The target is a LuxR family transcriptional regulator from Klebsiella.

Target sequence: MVILIFPFSQHRVSGEGAYARNKLQALSEQEIIVLRHLLEGASNFHIAAKMDISSKTVSTYKSRLMKKLNCQTLVELIGFANKFRIDESFISD

Starting binder: SELDRLVRRATARGERLLRETKDPGVRSMIRIYLKAIRIARANGYDRELRAASEQLLAFVAAQ

Backbone model:
């Protein structure tokens, strides 16, 4: 099991921070990698190349992560990430 | 193309309002729309790119 610890400003988002952590914990390791690259602005082509998988598989992971985060659009996904201070550096390094 | 012109117009309007407004809620929404546009363009999501650009224009017009 991969324990995903996301740095949040916990004192400012107590109940909502727990909600976001619970939803992010539902993502698979592959889905988190896709999420990070997507928030960095990488194309499906570049993500597929970095993960050594097909672009179709990247699209599948993206659809799954968006469903798990209850997001139907990029605006909603980015709004979620912005509200809970989730950005490309959050999952990196 | 028509989509490219829409994207340029939306981006220009959004960036202008971002420079002019001090309202943190307005600034936050503009940044969300601009990031959605960047990601949609990088991924060839033409329908989402158009939708995000139109939403940004409508948002700016409402301010």
């Amino acid at each position: 099991m991969v324990i995903l610890i996301f740095p949040f400003s916990q004192h400012r988002v107590s109940g909502e921070g727990a909600y976001a952590r619970n939803k992010l914990q539902a993502l698979s390791e592959q889905e988190i990698i896709v999420l990070r690259h997507l928030l960095e602005g990488a194309s499906n082509f570049h993500i597929a190349a970095k993960m050594d998988i097909s672009s179709k598989t990247v699209s599948t992971y993206k659809s799954r992560l968006m469903k798990k985060l209850n997001c139907q659009t990029l605006v909603e996904l980015i709004g979620f990430a912005n509200k809970f201070r989730i950005d490309e550096s959050f999952i990196s390094d | 193309s028509e989509l490219d012109r829409l994207v340029r117009r939306a981006t220009a309007r959004g960036e202008r309002l971002l420079r002019e407004t001090k309202d943190p809620g307005v600034r936050s929404m503009i940044r969300i729309y601009l990031k959605a546009i960047r990601i949609a363009r990088a991924n060839g999501y033409d329908r989402e790119l158009r939708a995000a650009s139109e939403q940004l224009l409508a948002f700016v017009a409402a301010q």

All structures and binding outcomes here are computed predictions, and none has been measured.

## Trial 1: positions 33 and 35

Is the binder predicted to bind better with Y33->L + K35->V?

Result: No, worse. On the binder's second helix, leucine keeps Y33's contact with target V75. Valine still reaches target I78, but loses K35's packing against target L39 and its hydrogen bond to that residue's backbone. Binder A36 also loses target L74. Shorter side chains may leave this surface less well covered, though neither mutation is tested alone.

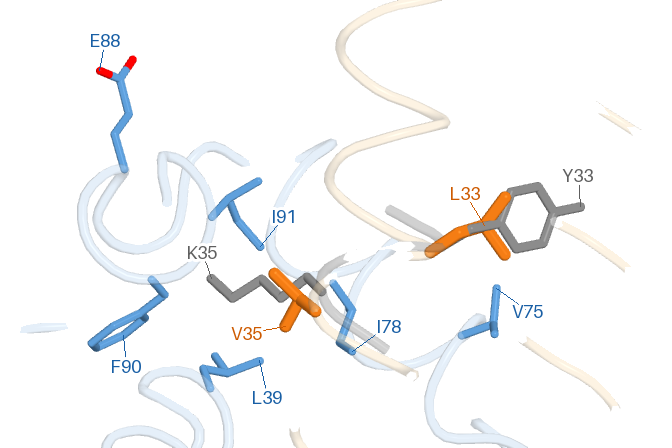
Y33->L and K35->V near target L39, V75 and I78, with old side chains in gray, new ones in orange and target residues in blue. The close-ups each come from a single predicted structure, whose polar contacts are dashed; a bond that most other predictions lack is treated as absent in the text.

## Trial 2: positions 43 and 48

Does N43->S + E48->L compromise predicted binding relative to the parent, still the starting design?

Result: Yes, severely. In the parent, N43 at the end of the second helix rests against target S43 and hydrogen-bonds to the backbone of target N44, while E48 on the third helix lies against target L74. The variant cannot be placed reliably on the target. Serine may be too short for the backbone bond, but either mutation could be responsible.

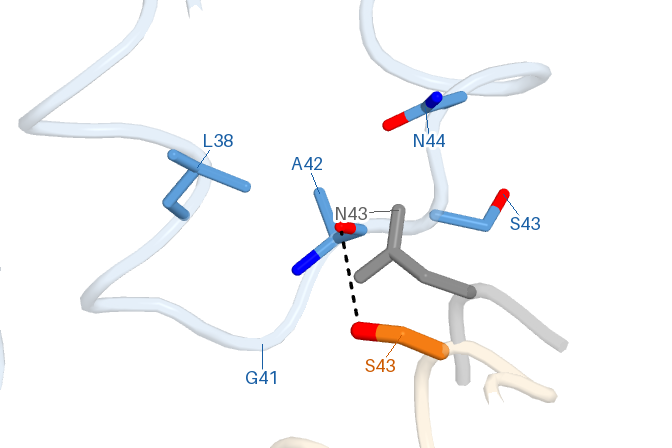
N43->S beside target A42, S43 and N44.

## Trial 3: positions 35 and 48

Would K35->Y + E48->D be expected to raise or lower binding?

Result: Lower it, most likely. Tyrosine lies against target V2 and I78 and hydrogen-bonds to the backbone of target L39 and G41, though it gives up lysine's packing against L39. Aspartate keeps the contact with target L74 and adds a salt bridge to target K62. These contacts look favorable and do not explain the decline.

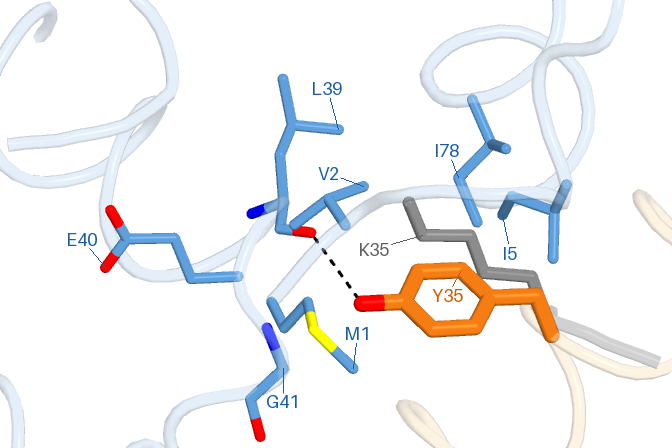
K35->Y among target V2, L39, G41 and I78.

## Trial 4: position 39

Consider I39->M. Does it raise, lower or preserve predicted binding?

Result: It lowers it. From the second helix, I39 fits against a hydrophobic patch formed by target L38, L74 and I78. Of these, methionine keeps only I78, and binder Y45 stops packing against target K62. The compact, branched isoleucine probably fills this spot better than a long, flexible chain.

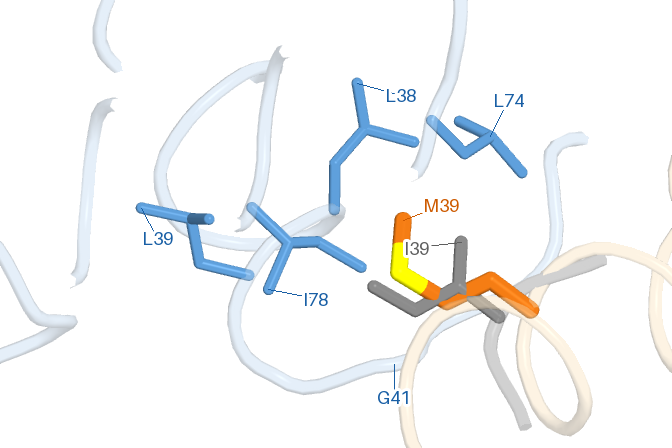
I39->M near target L38, L74 and I78.

## Trial 5: position 43

What happens to binding in the N43->I variant?

Result: It likely falls sharply, and no dependable binding arrangement emerges. Isoleucine is close to asparagine in size, but its side chain cannot hydrogen-bond to the backbone of target N44. This mutation is made alone, which suggests that the site needs a polar partner and that the loss of N43 may also account for trial 2.

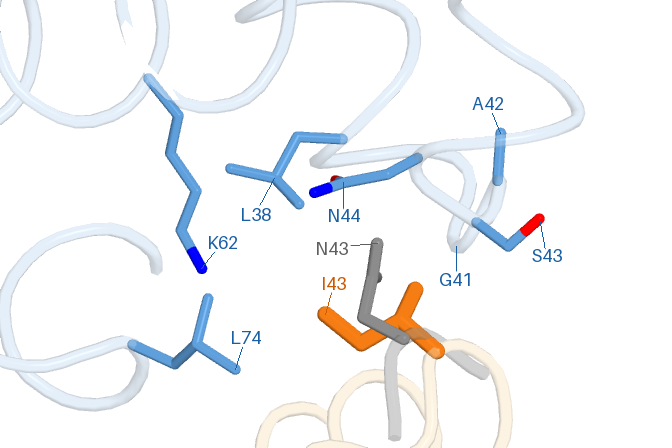
N43->I beside target S43, N44 and K62.

## Trial 6: position 35

Is the binder predicted to bind better with K35->L?

Result: Yes, better. Leucine gives up lysine's contacts with target L39, including the backbone hydrogen bond, but keeps target I78 and reaches target F90. Binder Y45 loses its contact with target L74. Covering the nonpolar I78 and F90 with an uncharged side chain appears to be worth more than the hydrogen bond. This variant becomes the parent.

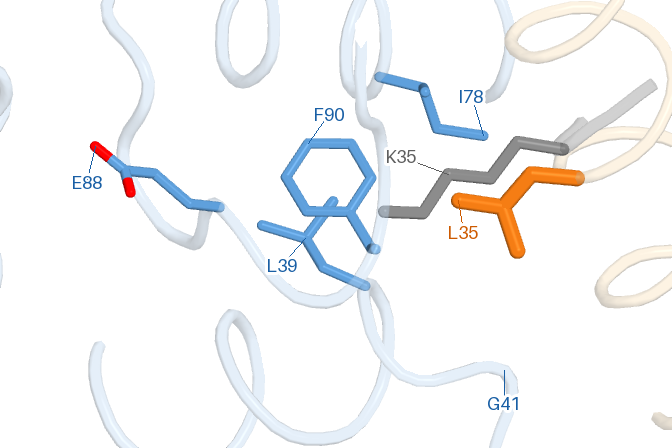
K35->L near target L39, I78 and F90.

## Trial 7: positions 24, 29 and 40

Does P24->G + M29->Q + A40->S compromise predicted binding?

Result: No, it is an improvement. All three sit on the second helix. Positions 24 and 29 make no lasting contact with the target before or after, and position 40 only grazes target L74 as either alanine or serine. Elsewhere, binder Y45 regains target L74, while binder S28 loses its hydrogen bond to target N82. A small shift in how the helix sits may be involved, but the contacts give no clear cause. All three mutations are carried forward.

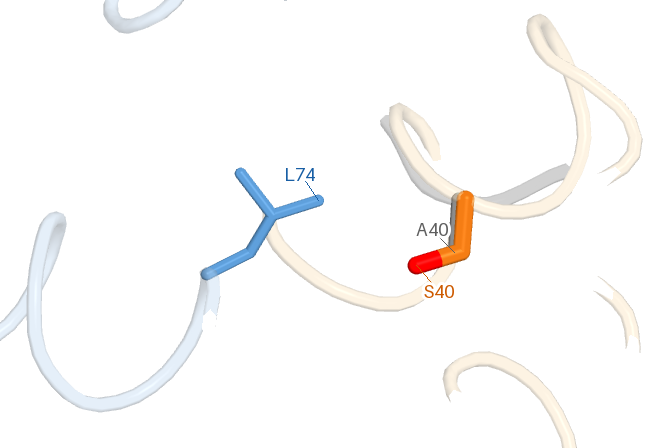
A40->S next to target L74.

## Trial 8: positions 33, 38 and 39

Relative to the parent, would Y33->S + R38->Y + I39->S be expected to raise or lower binding?

Result: Lower it, most likely by a wide margin. In the parent, Y33 covers target V75, R38 hydrogen-bonds to the backbone of target E40, and I39 sits against target L38, G41 and L74. The variant has no trustworthy placement. Small polar serines plausibly strip the second helix of much of its hydrophobic grip, although each mutation's share is unknown.

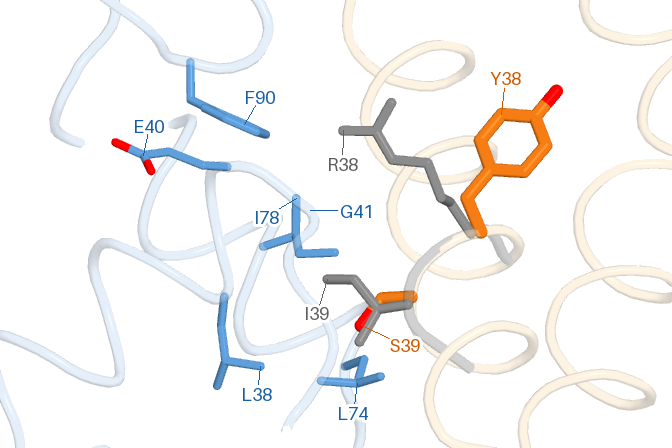
I39->S and R38->Y, with the variant laid onto the parent's pose, near target L38, E40, G41 and L74.

## Trial 9: positions 31, 39 and 55

Consider R31->T + I39->L + Q55->A. Does it raise, lower or preserve predicted binding?

Result: It lowers it greatly, and the way the variant would dock is uncertain. In the parent, R31 on the second helix forms a salt bridge with target D93, and Q55 on the third just brushes target V75. Leucine is as hydrophobic as I39 but branches farther from the backbone, so it may fit poorly against target L38, G41 and L74. That agrees with trial 4, though the other mutations could contribute.

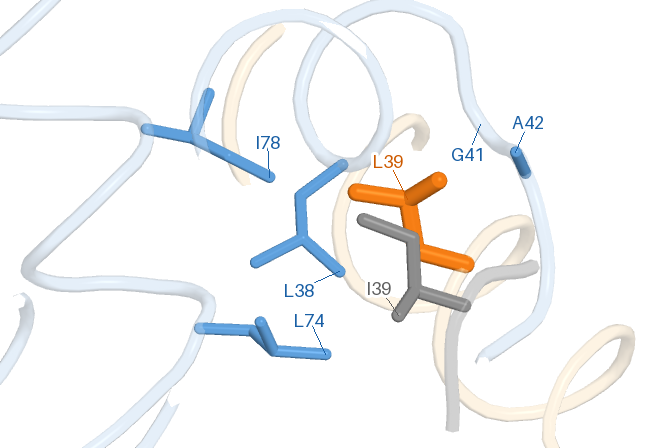
I39->L near target L38, G41 and L74.

## Trial 10: position 31

What happens to binding in the R31->A variant?

Result: It likely stays put. Alanine loses both the packing and the salt bridge with target D93, at no evident cost. D93 is the last residue of the target chain, where a charge pair is probably exposed to water and worth little. Losing it is therefore an unlikely explanation for trial 9. The parent keeps R31.

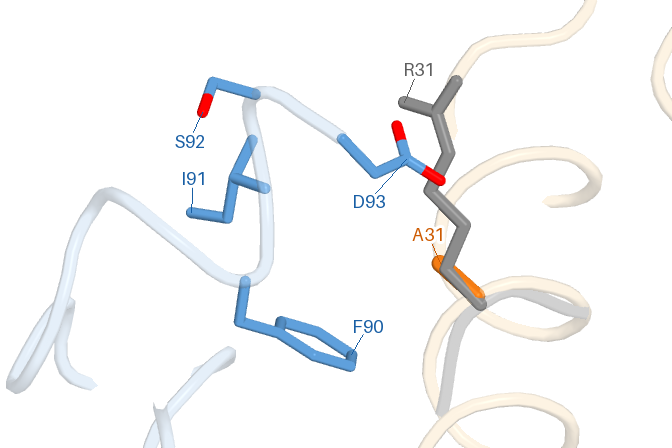
R31->A near target S92 and D93.

## Trial 11: positions 6 and 44

Is the binder predicted to bind better with L6->F + G44->H?

Result: Yes, better. Position 6 is on the first helix, and position 44 is in the loop after the second. Neither holds a contact with the target before or after, so the interface does not explain the gain. An effect on the binder's own packing or loop shape is possible. Both mutations join the parent.

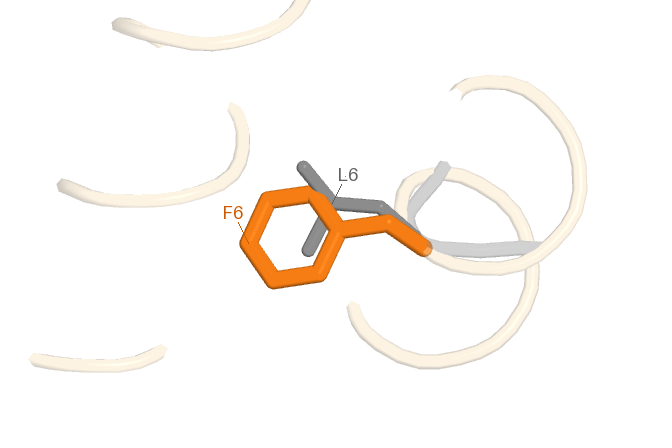
L6->F, with no target residue close enough to be drawn.

## Trial 12: positions 29 and 43

Does Q29->M + N43->D compromise predicted binding?

Result: Yes, it does. Position 29 returns to methionine and still stays clear of the target. Aspartate keeps N43's contacts with target S43 and N44, including the backbone hydrogen bond, and adds a salt bridge to target K62. Binder E48 loses target T73. The cost could come from taking a charged group out of water or from undoing part of trial 7. As in trial 3, a new bridge to K62 brings no net gain.

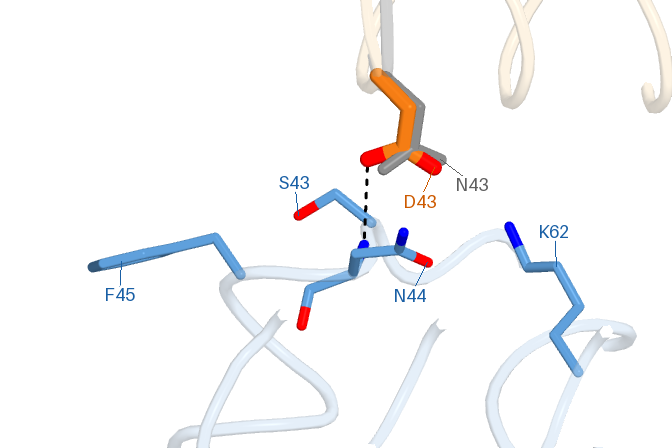
N43->D near target S43, N44 and K62.

## Trial 13: position 51

Would A51->I be expected to raise or lower binding?

Result: Lower it, most likely. Neither alanine nor isoleucine at this third-helix position keeps in touch with the target, so the contacts offer no explanation. The bulkier side chain may disturb its neighbors in the binder without gaining anything at the interface.

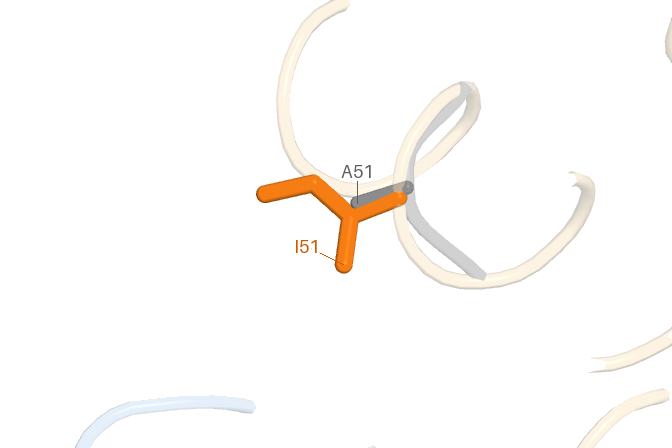
A51->I, with no target residue near enough to be shown.

## Trial 14: positions 28, 35 and 38

Consider S28->Q + L35->F + R38->K. Does it raise, lower or preserve predicted binding?

Result: It lowers it substantially. Glutamine rests against and hydrogen-bonds to target N82, which serine hardly reaches. Phenylalanine adds target G41 and F90 to the L39 and I78 that leucine touches in this parent. Lysine, however, loses R38's bond to the backbone of target E40. Binder I32, I39 and E48 also lose target V75, G41 and T73, respectively. The larger side chains may push the binder out of its seat, but no mutation is isolated.

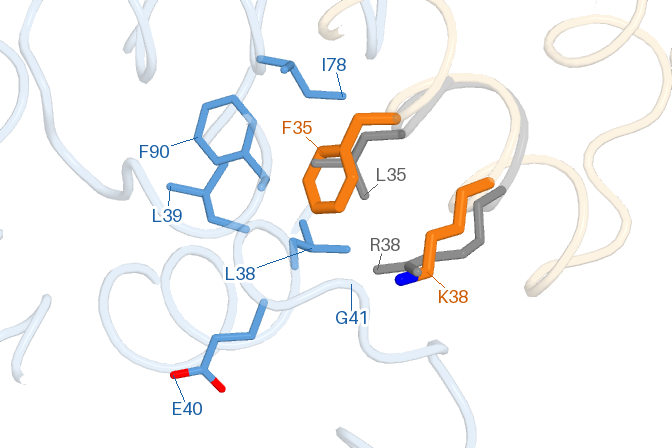
L35->F and R38->K near target L39, E40, G41, I78 and F90.

## Trial 15: position 38

What happens to binding in the R38->A variant?

Result: It likely goes down. Alanine cannot replace arginine's hydrogen bond to the backbone of target E40 and makes no lasting contact of its own. Since lysine also misses that bond in trial 14, arginine's long reach and guanidinium group seem to matter here, beyond positive charge alone.

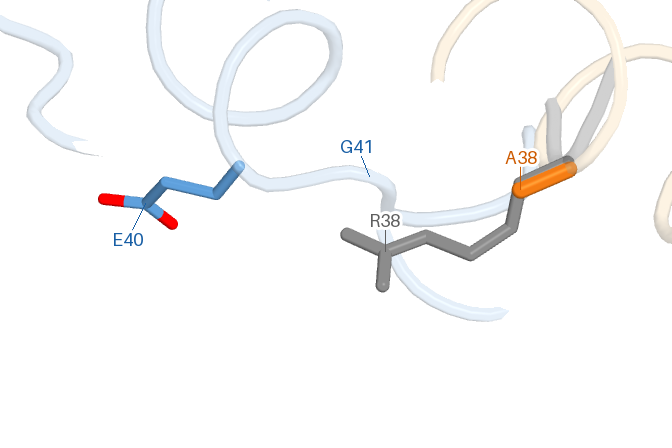
R38->A beside target E40 and G41.

## Trial 16: positions 27, 35 and 45

Is the binder predicted to bind better with R27->K + L35->K + Y45->D?

Result: No, worse. On the second helix, K27 loses arginine's salt bridge with target D93, while K35 regains the backbone bond to target L39 and still touches L39 and I78. In the loop, D45 loses tyrosine's hydrogen bond to target N44 and its contact with target L74. Binder E48 also loses target T73. Reversing the gain of trial 6 is a plausible cause, though the three effects cannot be separated.

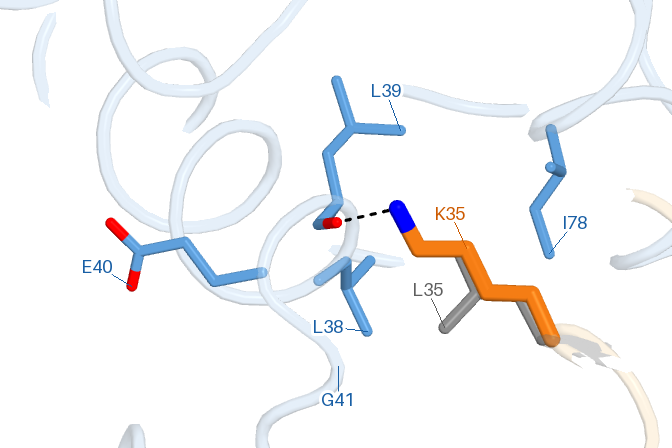
L35->K near target L39 and I78.

## Trial 17: positions 45 and 51

Does Y45->D + A51->I compromise predicted binding?

Result: No, it improves on the parent. D45 again gives up target N44 and L74, but I51 now rests against target T73. Binder N43 gains a further hydrogen bond to target N44, while binder I32 loses target V75. A51->I alone is unfavorable on this same parent, so removing the bulky tyrosine may let the binder settle where isoleucine becomes useful. Y45->D is never tested alone. Both mutations are carried forward.

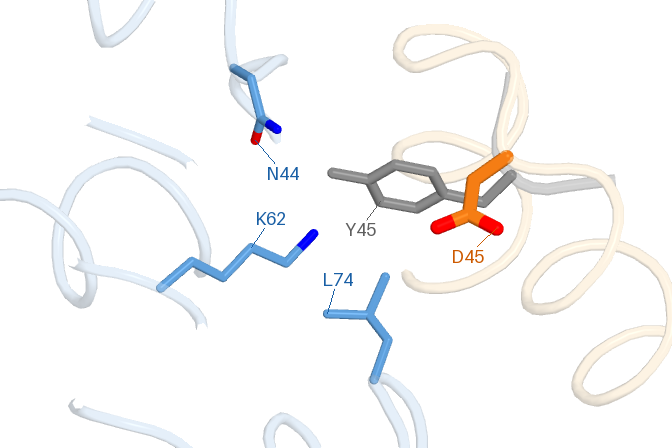
Y45->D near target N44, K62 and L74.

## Trial 18: position 32

Relative to the parent, would I32->F be expected to raise or lower binding?

Result: Lower it, most likely by a lot. Phenylalanine touches the same target residues as isoleucine: I78, G79 and N82. Farther along, binder I39 loses target L38, and binder E48 loses target T73 and L74. The ring is probably too large for this spot and levers the rest of the interface away.

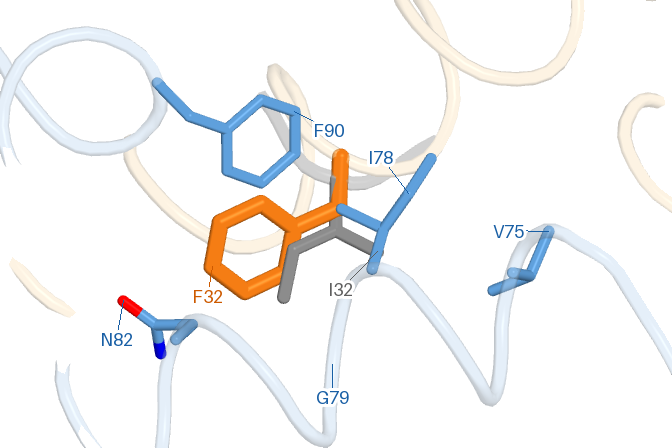
I32->F against target I78, G79 and N82.

## The best design and what the target wants

The best design comes from trial 17 and carries L6->F + P24->G + M29->Q + K35->L + A40->S + G44->H + Y45->D + A51->I. It is predicted to bind far better than the starting design, with a confidently modelled interface.

Final binder: SELDRFVRRATARGERLLRETKDGGVRSQIRIYLLAIRISRANHDDRELRIASEQLLAFVAAQ

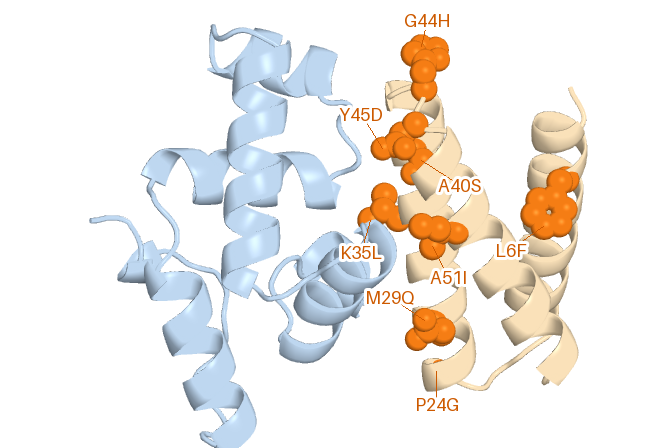
The whole final complex, with the target in pale blue, the binder in pale orange and side chains that differ from the start as orange spheres.

The predictions favor a closely fitted hydrophobic face on the binder's second helix: I32 against target I78, G79 and N82, L35 against I78 and F90, and I39 against L38, G41 and L74. Binder Y33 and A36 complete this face over target V75 and L74, though neither is varied alone.

At the helix's end, they favor asparagine at 43, hydrogen-bonded to target N44. Arginine is preferred at 38, although its bond to target E40 is not among the final design's contacts. On the third helix, E48 lies against target T73 and L74 and bonds to the L74 backbone, while isoleucine at 51 reaches T73 and helps only in combination with D45. Binder R31 appears dispensable.

The predictions argue against an aromatic ring at 32, lysine at 35, replacing isoleucine at 39 and a nonpolar side chain at 43. Variants with aromatic residues at 35 or new salt bridges to target K62 also fare worse, though always alongside other mutations. A snug fit appears to matter more to this target than extra contacts.